# Side-chain replacements in a minibinder against an ABM domain-containing protein

The target is an ABM domain-containing protein from Bacillaceae.

Target sequence: MFVVNASFETEKKFEERLKQKAKKNKTEIEEAKGNLSFECWKKDSADKVEYIFVSKWEEKQFFQAWISREEHVNEHKEANKKKTKAFSEAMEIKKTLRFYEAVEEDILS

Starting binder: SEEERRLAREIVRLARRLARESKDPEFFFEDPPPELMQLMLKLPGATPEMTFTYNPKKGKGRFRLTVELPGENQ

Co-folded model of the target and the binder:
Amino acid sequence: MFVVNASFETEKKFEERLKQKAKKNKTEIEEAKGNLSFECWKKDSADKVEYIFVSKWEEKQFFQAWISREEHVNEHKEANKKKTKAFSEAMEIKKTLRFYEAVEEDILS
Amino acid sequence: SEEERRLAREIVRLARRLARESKDPEFFFEDPPPELMQLMLKLPGATPEMTFTYNPKKGKGRFRLTVELPGENQ
């Protein structure tokens, strides 16, 4: 079992954007071949919010195949990027990726 | 090793390109770039940290990539 931990941290005023991302990711990832689960965890602090997307996969190769499909989506968003360009707010987002393998049950025994 | 040096060069090239391309705050909430994720899958124990900032007075975004690698084995 392969586990992906993707963390997104930003100011609380942008939390709705993270919620919408979480809803979209849940739908897309749970339909992906080899996905075992998707969970979204939240951590609040004084001025920031962190959303952690935890997905579990049968094997690493299934996650790798899923990212390959995401490249096609990014090409589409690149075209839309030229149409949306003005923002009036300062913004800071920190993203972190971590990968894990499950320890086998026979090792834990 | 030669593979690690090759991957390090690819990471530097990718970071420079991302610094030029990742400036539209509309996309700051998207998944990490798939190219970066694919490289990280090839580096055992690597942990990328990406920081995106946008300054509306300058109309500029900034991108910083930091990769935490496992301790050196040399």

All structures and binding outcomes here come from computation, and none has been measured.

1. The first design makes Pro25→Phe + Phe27→Tyr + Phe52→Leu in the starting binder, our initial incumbent. Pro25 touches target Phe87, Phe27 grazes target Lys95, and Phe52 rests on that lysine while pairing backbones with target Ile93. The set is predicted to weaken binding greatly. No reliable pose emerges, so the cause is unclear.

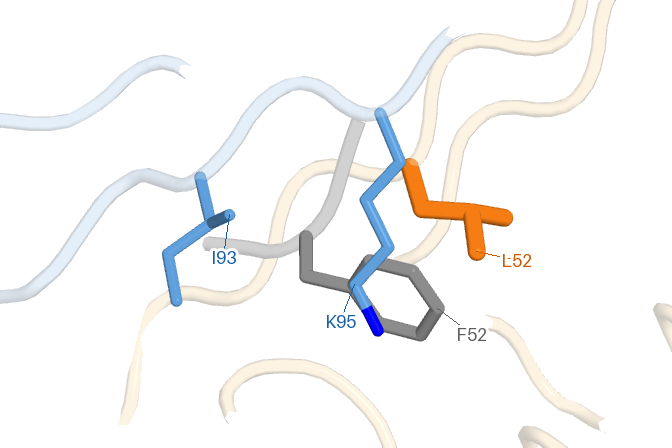
Phe52→Leu overlaid on the earlier pose, with the old side chain gray, the new one orange, and target Ile93 and Lys95 blue. Each close-up shows one of several predicted models, with close polar atoms joined by dashes; the text goes by what most predictions agree on, which may be fewer bonds.

2. Next comes Pro25→Phe + Tyr54→Met + Pro56→Lys. Pro25 and Tyr54 touch target Phe87, Tyr54 also pairs with the backbone of target Met91, and Pro56 meets target Ser88 through Ala90. Predicted binding diminishes sharply. The binder cannot be placed confidently, perhaps because all three replacements disturb its fit against one target loop.

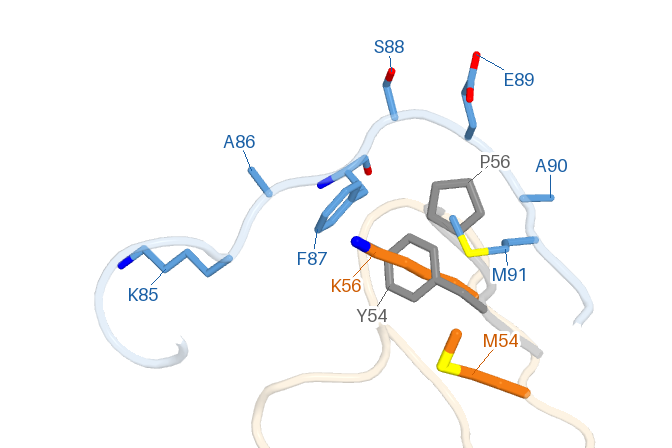
Tyr54→Met + Pro56→Lys overlaid on the earlier pose, beside target Lys85 through Met91.

3. Asn55→Val changes a residue in the binder's first strand that has no steady target contact. It is predicted to weaken binding severely. There is no dependable pose, and the contacts offer no explanation.

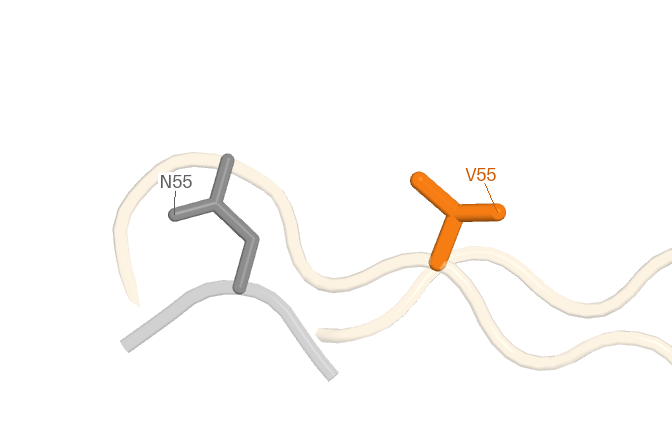
Asn55→Val overlaid on the earlier pose, with no target residue nearby.

4. Glu26→Ile + Leu41→Pro alters two helices. Glu26 touches target Phe87, while Leu41 nestles among target Phe2, Lys60, Phe63, Gln64 and Phe99. The pair is predicted to diminish binding. Ile26 adds target Met91, but Pro41 loses target Phe2. Proline is shorter than leucine and strains helices, which may contribute.

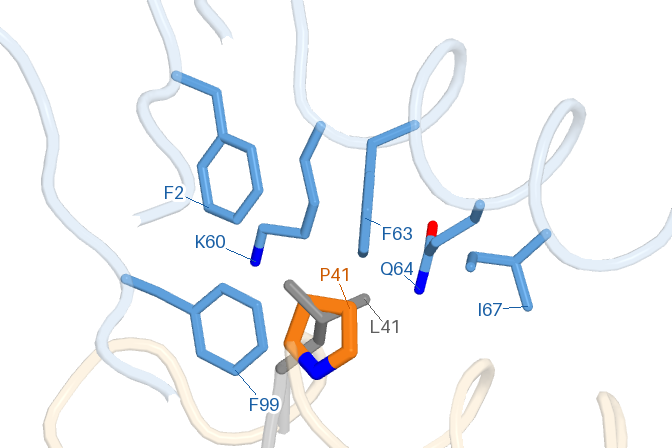
Leu41→Pro among target Phe2, Lys60, Phe63, Gln64, Ile67 and Phe99.

5. Pro48→Phe + Met50→Ala + Phe52→Asp changes strand residues that pair with the backbones of target Leu97, Lys95 and Ile93, respectively. The design is predicted to strengthen binding and becomes the incumbent. The backbone hydrogen bonds survive, and although positions 50 and 52 stop packing against target Lys95, Phe48 now reaches target Phe99 as well as Leu97. Better coverage of that nonpolar patch may help, but no replacement is isolated.

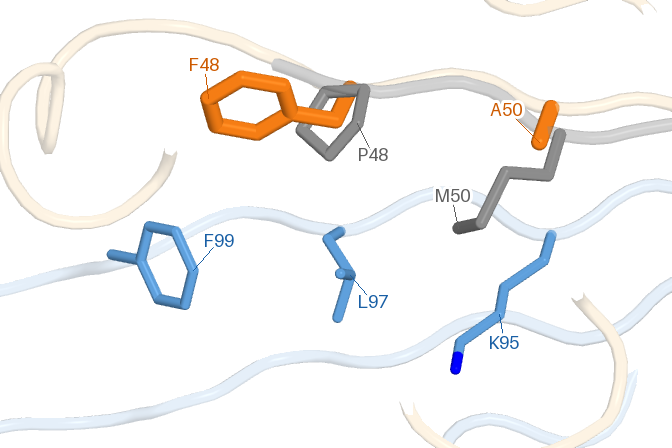
Pro48→Phe + Met50→Ala beside target Lys95, Leu97 and Phe99.

6. Consider Glu30→Leu + Gln38→Asn + Lys42→Arg. Glu30 contacts target Lys81 and Lys95, Gln38 brushes target Ser68, and Lys42 has no steady partner. Together the replacements are predicted to boost binding, and all are kept. Asn38 hydrogen-bonds to target Gln64, Leu30 only grazes target Lys21 and Lys95, and Arg42 stays free. The shorter amide at 38 may suit the target helix it faces.

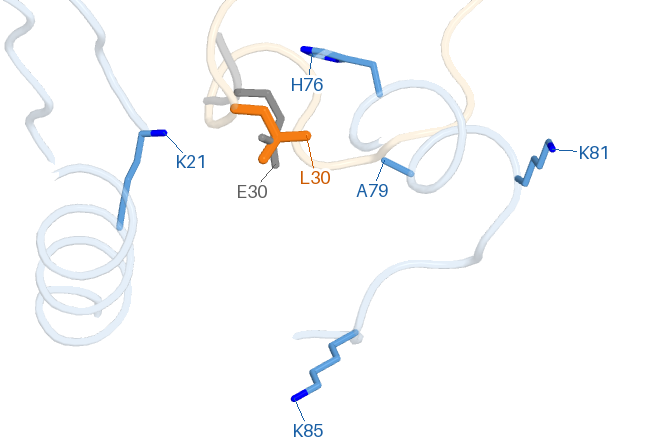
Glu30→Leu near target Lys21, His76, Ala79, Lys81 and Lys85.

7. This design carries Leu30→Glu + Ala50→Val + Thr53→Ile. Leu30 lightly touches target Lys21 and Lys95, Ala50 pairs with the latter's backbone, and Thr53 skims target Met91 and Glu92. A large weakening of binding is predicted. Val50 keeps the pairing, Glu30 regains a hydrogen bond to target Lys95, and Ile53 meets target Glu92. Binder Lys23 loses target Asn80, which hardly explains so large a drop.

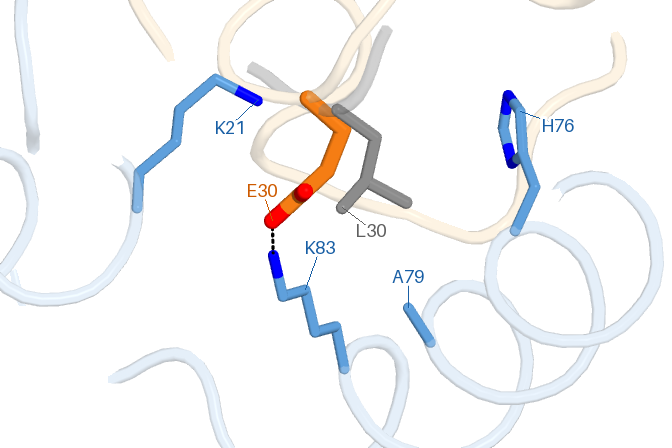
Leu30→Glu near target Lys21, His76, Ala79 and Lys83.

8. Asn38→Glu + Phe48→Glu replaces an amide bonded to target Gln64 and a ring lying against target Phe99. The pair is predicted to diminish binding greatly. No trustworthy pose results. A carboxylate is costly to bury beside nonpolar side chains, making Glu48 a plausible cause, though Glu38 may share the blame.

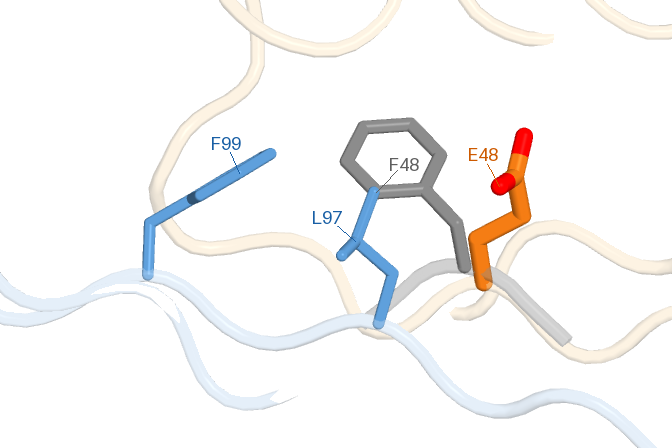
Phe48→Glu beside target Leu97 and Phe99.

9. Phe27→Leu acts on a helix position with no steady target contact in the incumbent. This replacement is predicted to strengthen binding and is carried forward. Leu27 settles against target Glu75 and His76, and binder Asp31 gains a backbone hydrogen bond to target His72. Leucine probably fits this helical surface better than a broad, rigid ring.

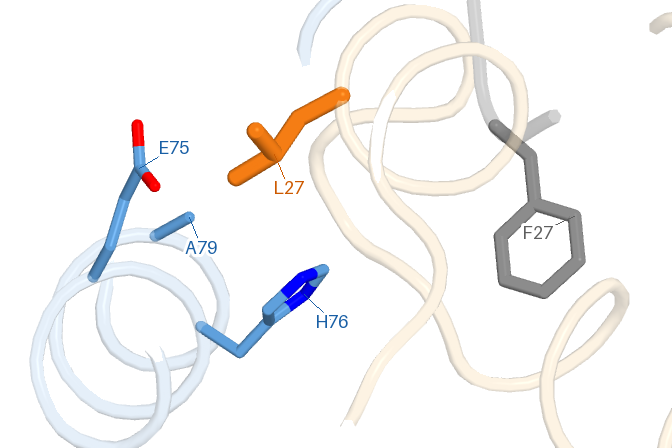
Phe27→Leu, the old binder overlaid on the new pose, with target Glu75, His76 and Ala79.

10. Now take Asn38→Gln + Phe48→Pro + Ala50→Gln. Asn38 currently hydrogen-bonds to target Ser68, Phe48 covers target Leu97 and Phe99, and Ala50 pairs with target Lys95. Binding is predicted to weaken drastically, with no reliable pose. Two of the replacements restore starting residues and may undo earlier gains, but their effects cannot be separated from that of Gln50.

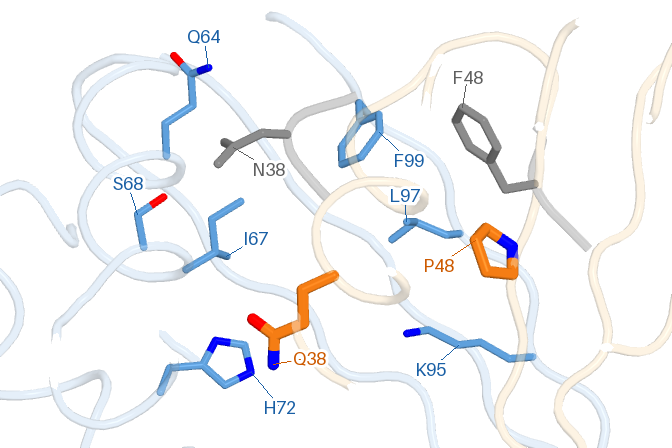
Asn38→Gln + Phe48→Pro overlaid on the earlier pose, near target Gln64, Ser68, Leu97 and Phe99.

11. Glu26→Asp + Leu27→Asn + Leu41→Gln follows. Glu26 touches target Phe87 and forms a salt bridge with target Arg17, Leu27 meets target Glu75 and His76, and Leu41 sits among target Phe2, Phe63 and Phe99. The design is predicted to diminish binding steeply. Its pose is uncertain, but polar amides are likely poor substitutes for two packed leucines.

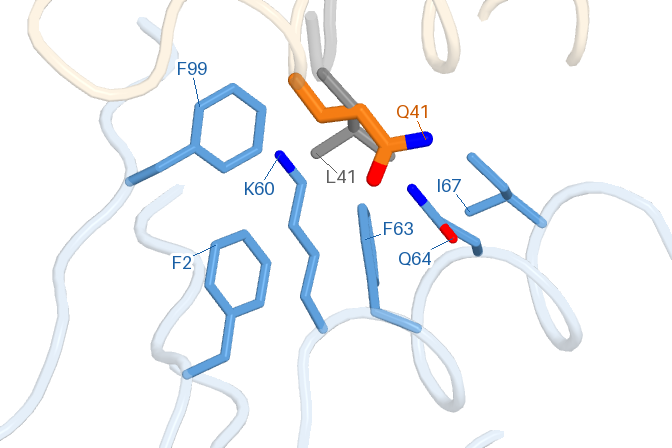
Leu41→Gln among target Phe2, Lys60, Phe63, Gln64, Ile67 and Phe99.

12. In Leu27→Tyr + Asn38→Gln + Phe48→Pro, the outgoing leucine touches target Glu75 and His76, the asparagine target Ser68, and the phenylalanine target Leu97 and Phe99. Predicted binding weakens greatly, and the binder cannot be placed reliably. The two reversions shared with design 10 are suspects, as is the return of a ring at 27.

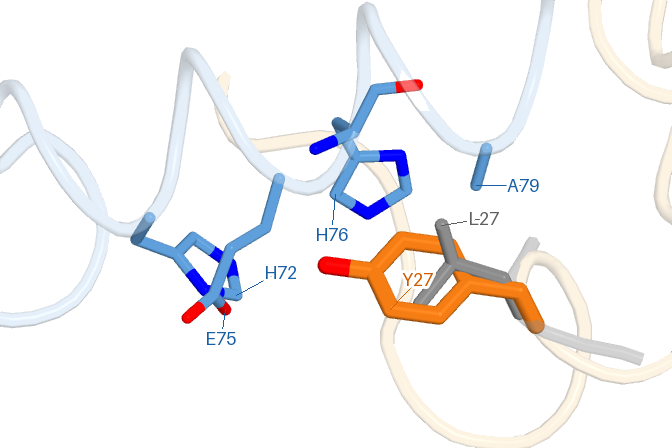
Leu27→Tyr beside target His72, Glu75, His76 and Ala79.

13. Asp24→Asn + Asn55→Val changes a loop residue salt-bridged to target Lys85 and a strand residue without a steady partner. The combination is predicted to diminish binding severely. No dependable pose appears. Losing the charge at 24 could matter, but Val55 alone was enough for a large loss in design 3.

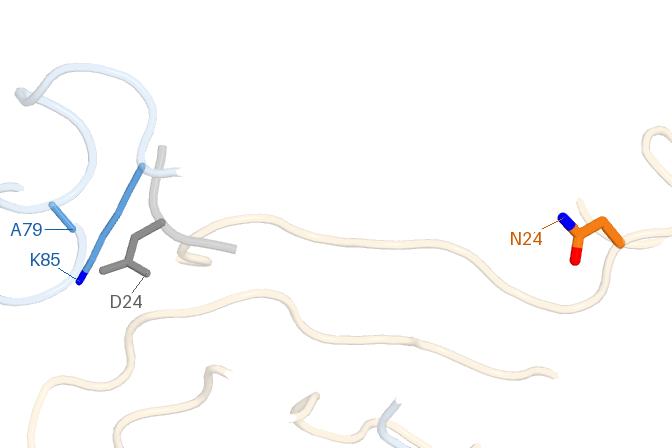
Asp24→Asn overlaid on the earlier pose, near target Ala79 and Lys85.

14. The next design is Phe48→His + Asp52→Phe + Thr66→Glu. Phe48 lies on target Leu97 and Phe99, Asp52 pairs with target Ile93, and Thr66 has no steady contact. Binding is predicted to stay about the same, so the incumbent remains. Both backbone pairings persist, with His48 losing its packing and Phe52 gaining target Met91. Those changes, plus a new salt bridge from binder Asp31 to target Lys24, may balance out.

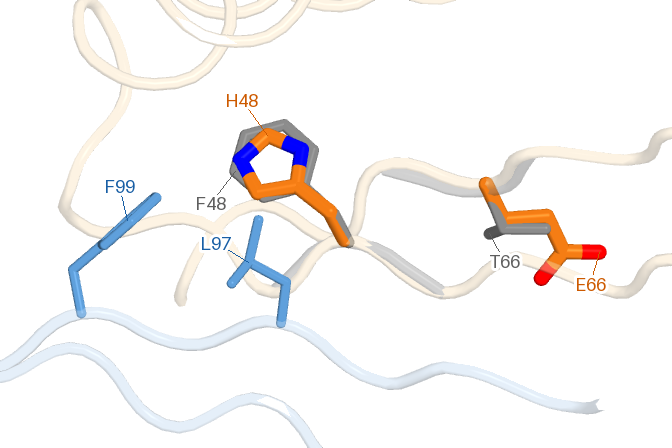
Phe48→His + Thr66→Glu, with target Leu97 and Phe99.

15. Asn55→Val + Thr66→Glu involves two strand residues that lack steady target contacts. Predicted binding is essentially unchanged, and neither replacement is kept. The new residues also stay clear of the target. Contacts do not explain why Val55 is tolerated here, unlike in design 3.

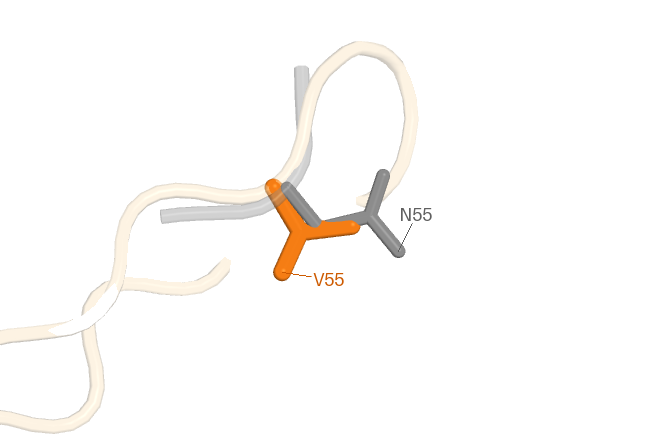
Asn55→Val, with no target residue close enough to draw.

16. Leu27→Ala shortens the side chain lying against target Glu75 and His76. On its own, it is predicted to weaken binding greatly. Ala27 scarcely reaches target His76, and binder Lys23 loses target Thr84. Read with design 9, this suggests a size preference: alanine is too small, phenylalanine fits awkwardly, and leucine fills the space.

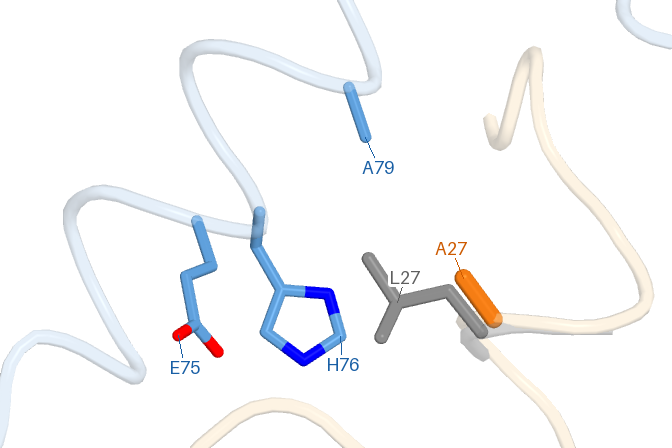
Leu27→Ala beside target Glu75, His76 and Ala79.

17. Gly45→Ala + Pro70→Asp changes two loop residues, neither in steady contact with the target. The pair is predicted to boost binding, giving a new incumbent. The new residues make no steady contact either, so any benefit is presumably indirect, perhaps through loop shape or overall charge.

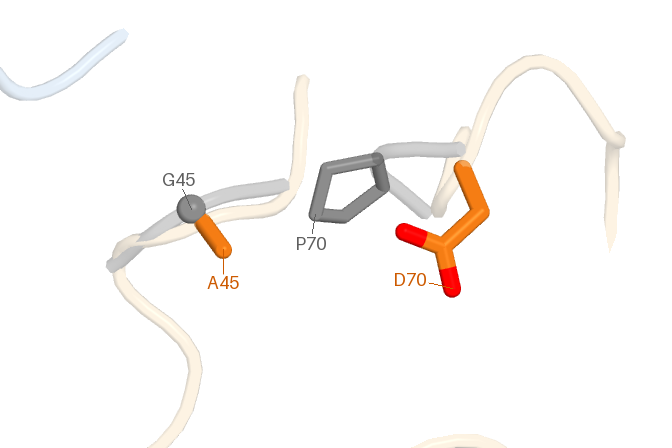
Gly45→Ala + Pro70→Asp, with no target residue nearby.

18. Phe29→Asp + Glu49→Leu replaces a ring lying along target Ile93, Lys94 and Lys95, and an acid salt-bridged to target Lys94. The design is predicted to diminish binding and is set aside. Asp29 forms a salt bridge with target Lys21 and a backbone hydrogen bond to target Lys95, while Leu49 touches target Thr96. These probably fail to repay the lost interactions, which include those of binder Lys23 with target Asn80, Thr84 and Lys85.

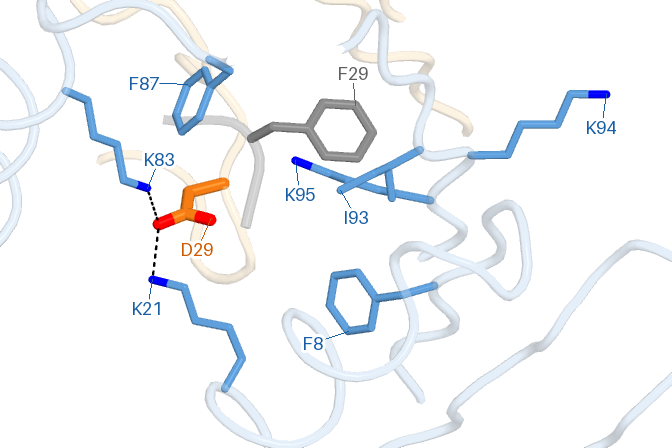
Phe29→Asp near target Lys21, Ile93, Lys94 and Lys95.

The best overall is design 17, which also carries the replacements from designs 5, 6 and 9. Together they are predicted to strengthen binding greatly over the start, with a confidently modelled interface.

Final binder: SEEERRLAREIVRLARRLARESKDPELFFLDPPPELMNLMLRLPAATFEATDTYNPKKGKGRFRLTVELDGENQ

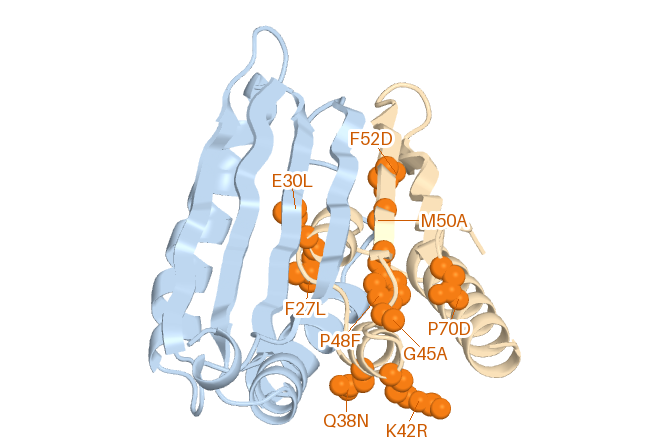
The final complex, with the target pale blue, the binder pale orange, and side chains that differ from the start as orange spheres.

The predictions favor a binder strand whose positions 48, 50, 52 and 54 pair with the backbones of target Leu97, Lys95, Ile93 and Met91. Small side chains suffice at 50 and 52. Beside the strand, nonpolar Met37, Leu41 and Phe48 cover target Phe2, Phe63, Ile67, Leu97 and Phe99, while binder Phe29 lies along the target strand and binder Tyr54 meets target Phe87.

The clearest single preference at the interface is a medium-sized aliphatic residue at binder position 27, against target Glu75 and His76. The favored design also has a short amide at 38 for target Gln64 and Ser68, and acids at 24, 31 and 49 for target Lys85, Lys21 and Lys94, respectively.

The predictions disfavor alanine or phenylalanine at 27 and, depending on context, valine at 55. Less certainly, because the evidence comes from combined replacements, they argue against proline or glutamine at 41, proline or glutamate at 48, aspartate at 29, and removing the charges at 24 and 49.